The binder, a nanobody, covered a largely helical surface on a DinB-like domain-containing protein from Actinomycetota. A hydrophobic strip of alanine, valine and methionine ran through the site, with polar and charged side chains along its borders. All structures and outcomes described here were computed, and none was tested by experiment.

Target sequence: MANPPAVLMVELVMSIDRMIQSAQSANEIQSHLVIPGEWPAQVVLGHVSQVDEQVWMPRIAQMCQALEAGEKPPSFTWWEPDATATYDRFSEMSLSEASALAMSVRTQLLSVVKDLTPEQWAATAEHDAFGHIDVSGLVIQILTHDEEHRASLI

Starting nanobody: QVQLQESGGGLVQAGGSLRLSCAASGRTDGIEIMGWFRQAPGTEREFVAAIEWPDGTPYYADSVKGRFTISIDKAKNTVYLQMNSLKPEDTAVYYCAALVQLSSGRFRLYWGQGTQVTVSS

Predicted structure:
Amino acid sequence: MANPPAVLMVELVMSIDRMIQSAQSANEIQSHLVIPGEWPAQVVLGHVSQVDEQVWMPRIAQMCQALEAGEKPPSFTWWEPDATATYDRFSEMSLSEASALAMSVRTQLLSVVKDLTPEQWAATAEHDAFGHIDVSGLVIQILTHDEEHRASLI
Amino acid sequence: QVQLQESGGGLVQAGGSLRLSCAASGRTDGIEIMGWFRQAPGTEREFVAAIEWPDGTPYYADSVKGRFTISIDKAKNTVYLQMNSLKPEDTAVYYCAALVQLSSGRFRLYWGQGTQVTVSS
């Protein structure tokens, strides 16, 4: 059962704060060491910001736009990063820069969801992995994605 | 800049009650949500209760529903948490939080320093 929108907004900020804290702790243990199949902390934070900006925010917008236009809900497919391109983009960023970017983009996402009406929070989509989902459910997927990456830093 | 000051914590026997207060000061015109989180030793900070500012719509974690009541006094920029039927598992440091939208449009989450609540069996 999804938390109410107000609680989800607080959780979105708390989640990114916790991720930044975990990244700082990981950085103190040599987060820059390249291990096959594992991203350093700044790349994890960069990736999260990328997903907020390029996946989550556009999908929320599409769901709401379809509702407003009286159109069929959108259909989404599973999104995958290009792991090498992601590493290349963020590996040279400092942890401080990546943290600031992650928070800045999360703030933009919050600005989007803050202004949603109850009807817009209930706007729907079909997702090939998540099934039938509304905006509240999509936000829960953001929080789940955050925690999966935070756990990888511990 | 928002400053949060908690008070009202302490030691209480199981079944007892406490009332926490959190006064907000500074640039409070952007407050959107205020609430309470708690953290026991060795755990992550967890949601307890929140209230929308200034409309007063409250929200509760399942573990505290029916026992805790969140409320506001708009004139004092203060949020309260009335905690009844306290259990040993409610023992934690309780943090006040405020989600604030800044004039830039950015969001910040502000925290108080915390107040200890200890529930003895």

Residues are numbered sequentially along each chain, without an antibody numbering scheme. At the start, the binder's Ile33, Phe37, Phe47, Tyr59, Leu99, Leu109 and Trp111 covered the strip between the target's Pro4 and Met14. Phe107 in the binder's CDR3 loop lay against a neighboring helix, and its framework Glu44 formed salt bridges with the target's Arg18 and Arg150.

The first round put isoleucine in place of the binder's Leu99, in CDR3, and the variant was predicted to engage the target far less strongly than the running best, then the starting design. Leucine had rested on the target's Met9, Val10 and Val13, whereas the variant could not be docked reliably. Since isoleucine is equally large and hydrophobic but branches nearer the backbone, shape probably mattered here.

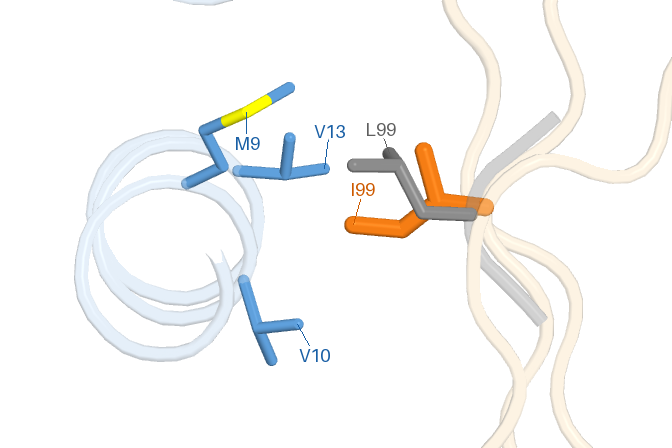
Isoleucine (orange, new) in place of the binder's Leu99 (gray, old), beside the target's Met9, Val10 and Val13 (blue). Each close-up shows one of several predicted models, with close polar atoms joined by dashes; the text follows the consensus of the predictions, so the two can differ.

Round two combined phenylalanine in place of the binder's Tyr59, serine in place of Gly105 and lysine in place of Arg106, and the predicted verdict was an impaired binder. The CDR2 ring at 59 still covered the target's Pro4, Ala6 and Val7. In CDR3, the backbone hydrogen bond to the target's Ser111 shifted from position 105 to Ser104, Lys106 only grazed the target's Thr107, and the binder's Phe107 left the target's Met9. No single substitution could be blamed.

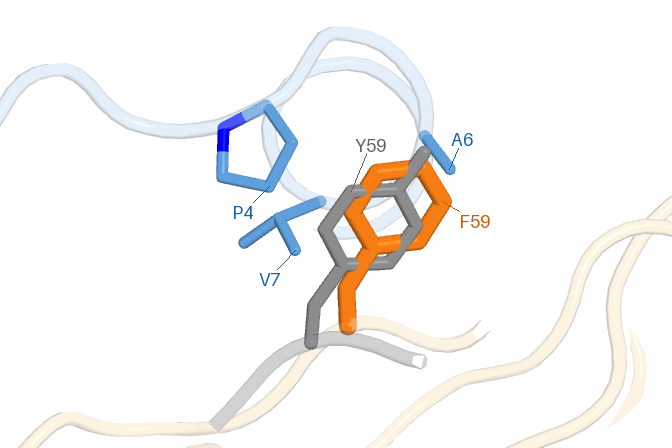
Phenylalanine in place of the binder's Tyr59, with the target's Pro4, Ala6 and Val7.

With valine in place of the binder's Ile33 and tryptophan in place of Phe107, predicted binding moved upward in round three. Valine, in CDR1, preserved the contacts with the target's Ala6 and Val10. Tryptophan kept phenylalanine's packing against the target's Met9, Leu110 and Lys114, reached Thr107 and hydrogen-bonded to Ser111. A broad ring with a hydrogen-bond donor plausibly suited this partly polar patch, although neither substitution was tried alone. Both were carried forward.

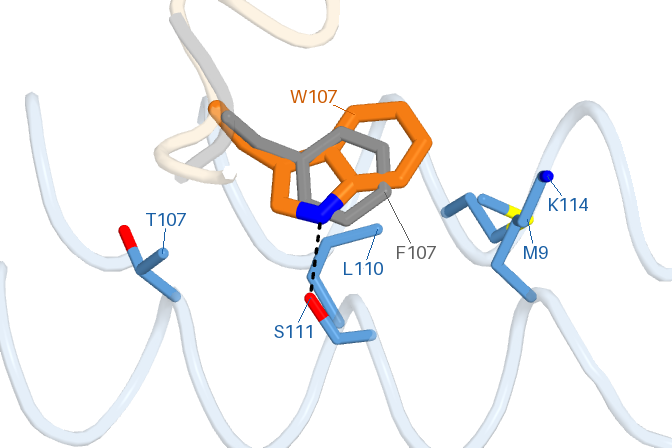
Tryptophan in place of the binder's Phe107, among the target's Met9, Thr107, Leu110, Ser111 and Lys114.

The fourth variant, with tryptophan in place of the binder's Leu99 and glutamine in place of Trp107, was expected to bind much less strongly than the running best. No dependable binding mode emerged. Crowding at the target's Val10 and loss of the ring over its Leu110 were both possible causes.

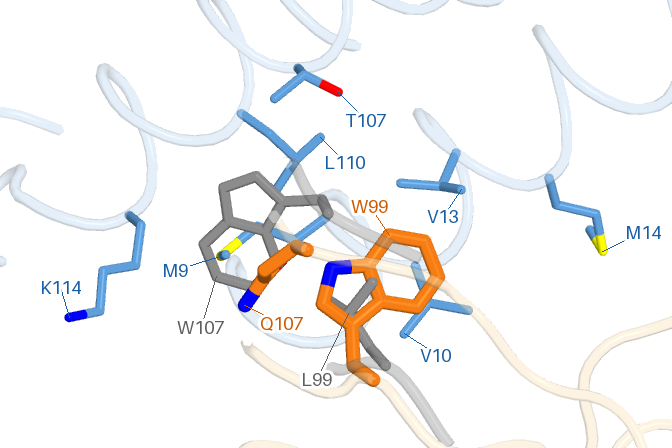
Tryptophan at binder position 99 and glutamine at 107, overlaid on the earlier pose near the target's Met9, Val10 and Leu110.

Phenylalanine in place of the binder's Leu99 and threonine in place of Gly105 gave a severely impaired binder in the fifth round's prediction. Phenylalanine still met the target's Met9, Val10 and Val13, and threonine made only glancing contact. The binder's Trp107, however, lost its packing on the target's Met9 and its hydrogen bond to Ser111, suggesting that one or both larger residues had disturbed the loop.

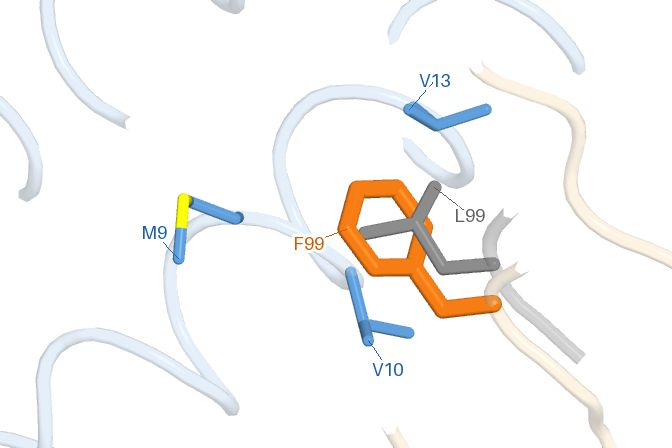
Phenylalanine in place of the binder's Leu99, against the target's Met9, Val10 and Val13.

In round six, serine in place of the binder's Gly105 and isoleucine in place of Leu109 sent predicted binding sharply downward. Isoleucine, also in CDR3, retained leucine's partners, the target's Val10, Val13 and Met14. The backbone at binder positions 104 and 105 gained hydrogen bonds to the target's Ser111 and Thr107, while the binder's Arg106 loosened its contact. These changes did not account for so large a fall.

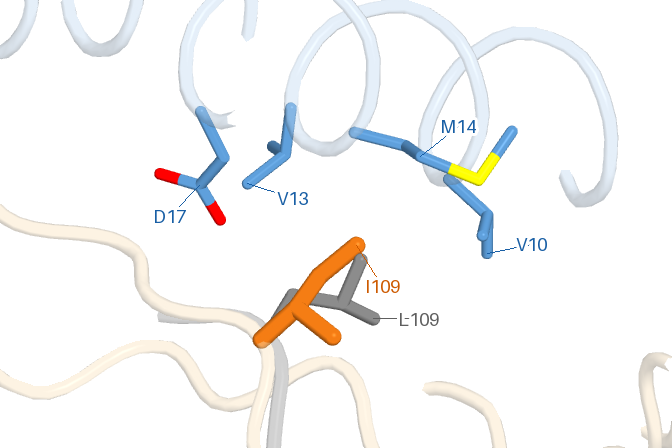
Isoleucine in place of the binder's Leu109, near the target's Val10, Val13, Met14 and Asp17.

The seventh variant, with aspartate in place of the binder's Gly105, was predicted to engage the target more strongly than the running best did. Glycine had by then only brushed the target's Thr107 and Ser111, but aspartate hydrogen-bonded to both, reaching Thr107 through its backbone. The binder's Ser104 also gained a backbone bond to the target's Ser111. Similar backbone bonds had appeared in round six, so aspartate's own bond to Ser111, a natural partner for a carboxylate, may have been the useful addition. Aspartate was kept.

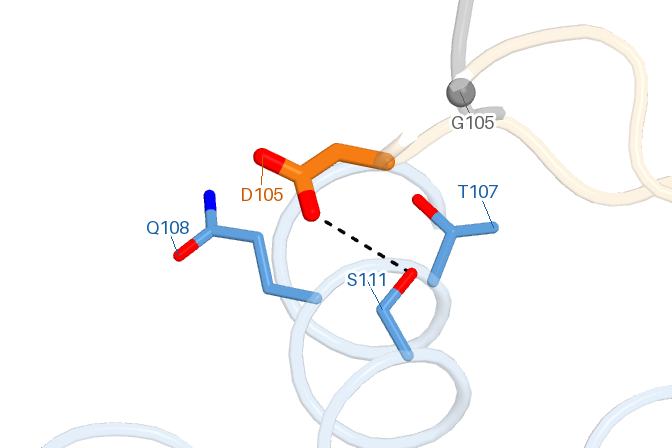
Aspartate in place of the binder's Gly105, beside the target's Thr107, Gln108 and Ser111.

Round eight brought methionine in place of the binder's Val33, lysine in place of Arg106 and glutamine in place of Trp107, and the computed verdict was a greatly impaired binder. Its placement was too uncertain to assign contacts. Arginine had hardly touched the target, so the likelier causes were the missing tryptophan ring or a longer side chain against the target's Ala6 and Val10.

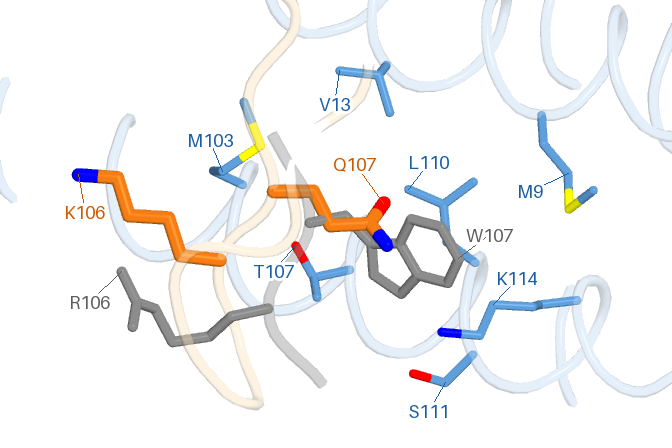
Lysine at binder position 106 and glutamine at 107, near the target's Met9, Thr107, Leu110 and Lys114.

For leucine in place of the binder's Ala50, tyrosine in place of Leu99 and isoleucine in place of Leu109, the predicted direction in round nine was steeply downward. No trustworthy complex resulted. Ala50, in CDR2, had only skimmed the target's Val7, but both original leucines had lain on its Val10 and Val13, so the center of the interface had probably been disrupted.

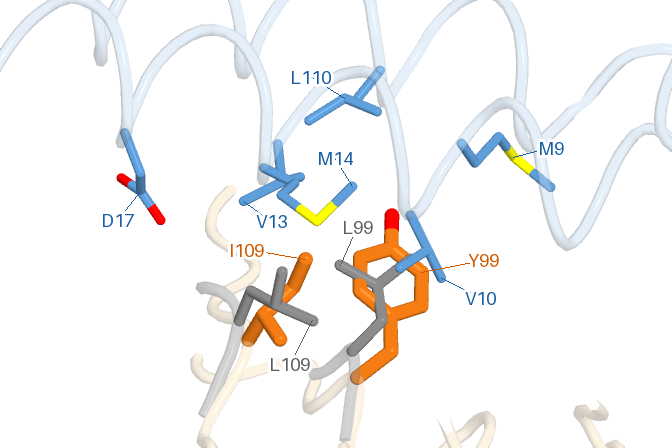
Tyrosine at binder position 99 and isoleucine at 109, beside the target's Met9, Val10, Val13 and Met14.

The tenth variant carried alanine in place of the binder's Ser103, lysine in place of Ser104 and valine in place of Arg106, and was modelled as binding more strongly than the running best. The contacts offered no explanation: position 103 stayed clear of the target, 104 kept its backbone bond to the target's Ser111, and 106 still grazed its Thr107. All three CDR3 substitutions were carried forward.

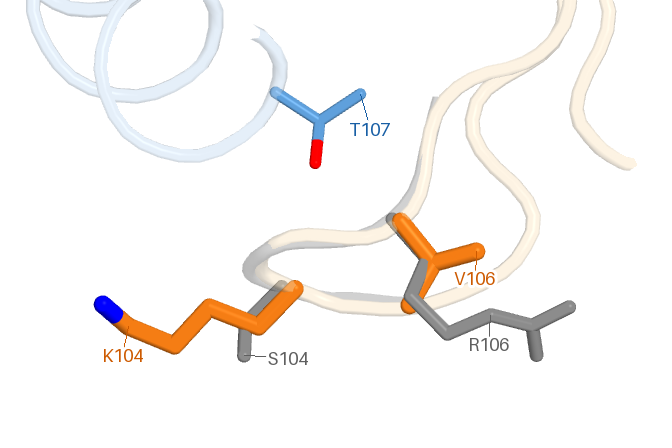
Lysine at binder position 104 and valine at 106, with the target's Thr107.

Proline in place of the binder's Glu32, glycine in place of Tyr59 and isoleucine in place of Leu109 yielded a predicted impairment in round eleven. Proline gave up a CDR1 salt bridge with the target's Lys114, glycine largely uncovered Pro4, Ala6 and Val7, and isoleucine lost Val10. The binder's Glu44 also lost its salt bridge with the target's Arg18. New contacts from the binder's Arg45, Ala50 and Thr57 apparently did not compensate.

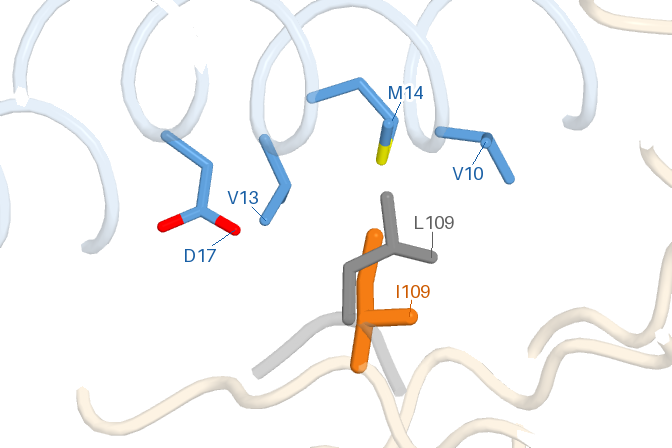
Isoleucine in place of the binder's Leu109, facing the target's Val10, Val13, Met14 and Asp17.

In round twelve, phenylalanine in place of the binder's Leu109 drove predicted binding far downward on its own. The ring touched the target's Val10, Val13 and Met14, just as leucine had, so the contacts did not reveal why. A flat, bulky ring perhaps fitted these aliphatic side chains less closely.

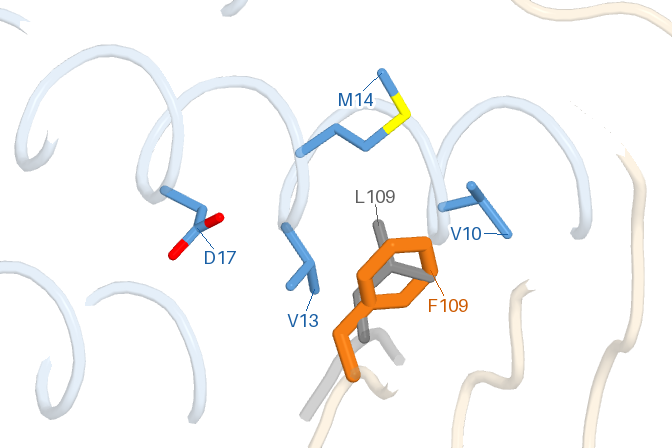
Phenylalanine in place of the binder's Leu109, with the target's Val10, Val13, Met14 and Asp17.

The thirteenth variant, with alanine in place of the binder's Val100, was predicted to engage the target about as strongly as the running best did. Neither side chain made lasting contact with the target, which probably explained the tolerance of this CDR3 position. Valine stayed.

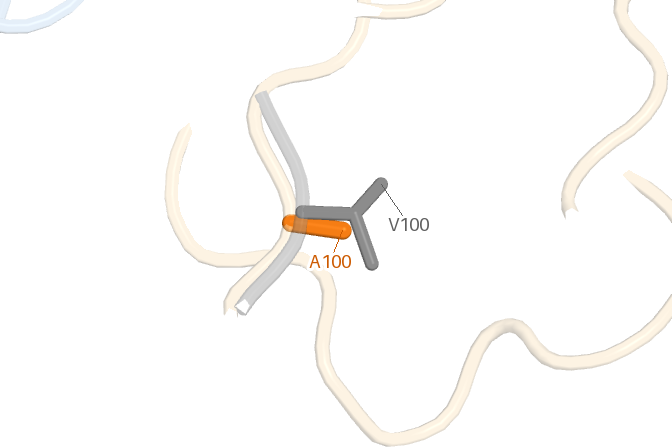
Alanine in place of the binder's Val100, with no target residue near enough to show.

Round fourteen introduced lysine in place of the binder's Leu99, tyrosine in place of Arg108 and phenylalanine in place of Leu109, and the modelled verdict was a much poorer binder. No reliable pose was found. Arg108 had made no persistent target contact, but Phe109 had already proved costly alone, and lysine would have brought a charge against the target's nonpolar Met9, Val10, Val13 and Leu110.

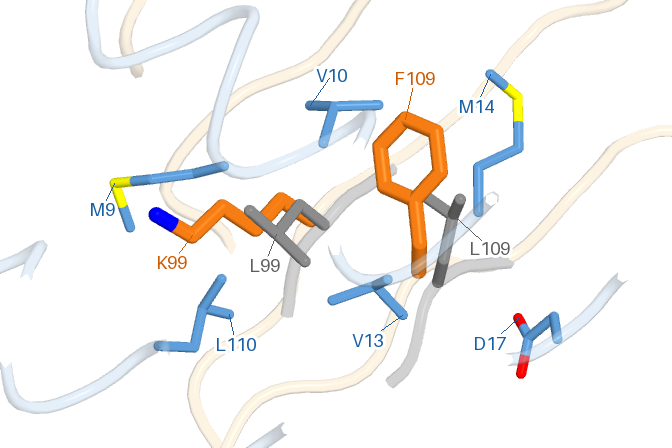
Lysine at binder position 99 and phenylalanine at 109, overlaid on the earlier pose near the target's Val10, Val13 and Met14.

With methionine in place of the binder's Val33, leucine in place of Tyr59 and glutamine in place of Trp107, predicted binding fell steeply in round fifteen. As with the earlier Gln107 variants, the binder could not be placed with confidence. That pattern pointed to the lost ring over the target's Met9 and Leu110, although glutamine was never tried alone and the other substitutions altered residues covering the target's Ala6.

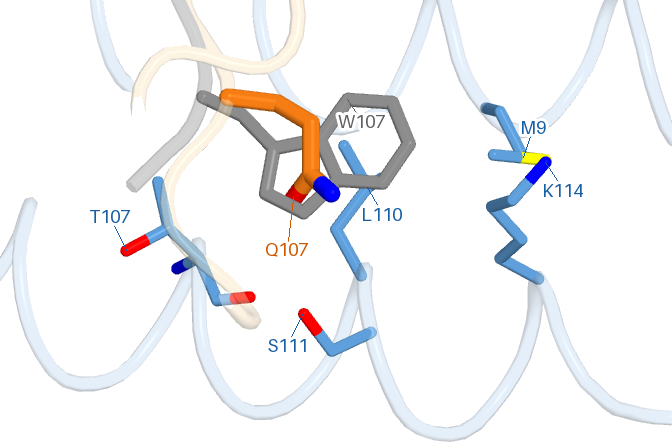
Glutamine in place of the binder's Trp107, overlaid on the earlier pose by the target's Met9, Thr107, Leu110, Ser111 and Lys114.

The sixteenth variant, with aspartate in place of the binder's Val106, was expected to bind about as strongly as the running best. Both residues merely brushed the target's Thr107, which probably let this position accept a charge. The binder's Leu99 lost contact with the target's Leu110 at no evident cost, and valine was retained.

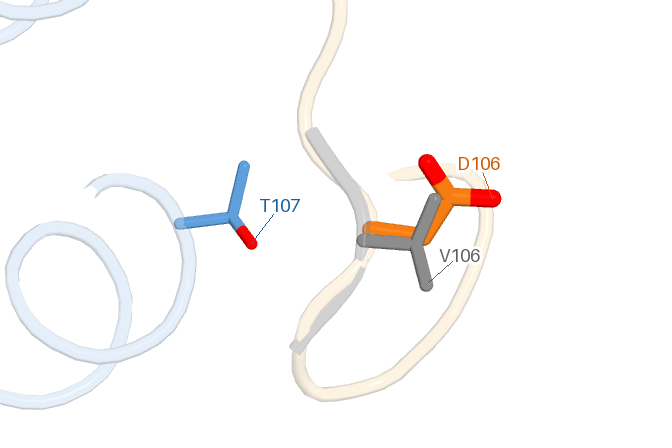
Aspartate in place of the binder's Val106, beside the target's Thr107.

The best design overall was the one from round ten, carrying Val33, Ala103, Lys104, Asp105, Val106 and Trp107. Its interface was modelled with confidence, and it was predicted to bind far better than the starting nanobody.

Final nanobody: QVQLQESGGGLVQAGGSLRLSCAASGRTDGIEVMGWFRQAPGTEREFVAAIEWPDGTPYYADSVKGRFTISIDKAKNTVYLQMNSLKPEDTAVYYCAALVQLAKDVWRLYWGQGTQVTVSS

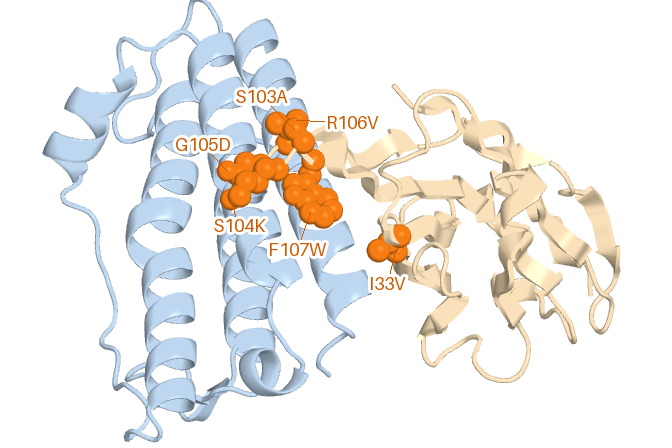
The final complex, with the target in pale blue, the binder in pale orange and the side chains that differ from the start as orange spheres.

On this target, the predictions favored leucine at binder positions 99 and 109, over the strip formed by the target's Met9, Val10, Val13 and Met14. The binder's Val33, Phe37, Phe47, Tyr59 and Trp111 completed that hydrophobic cover. On the neighboring helix, the best designs used tryptophan at binder position 107 and aspartate at 105, both hydrogen-bonded to the target's Ser111. At the rim, the binder's Glu32 paired with the target's Lys114, and its Glu44 with Arg18 and Arg150. Binder positions 100 and 106 tolerated change.

The predictions most clearly disfavored isoleucine at binder position 99 and phenylalanine at 109, each costly alone. Aromatic or charged residues at 99, isoleucine at 109, glutamine at 107 and removal of the ring at 59 also looked best avoided, although these were tried only alongside other substitutions.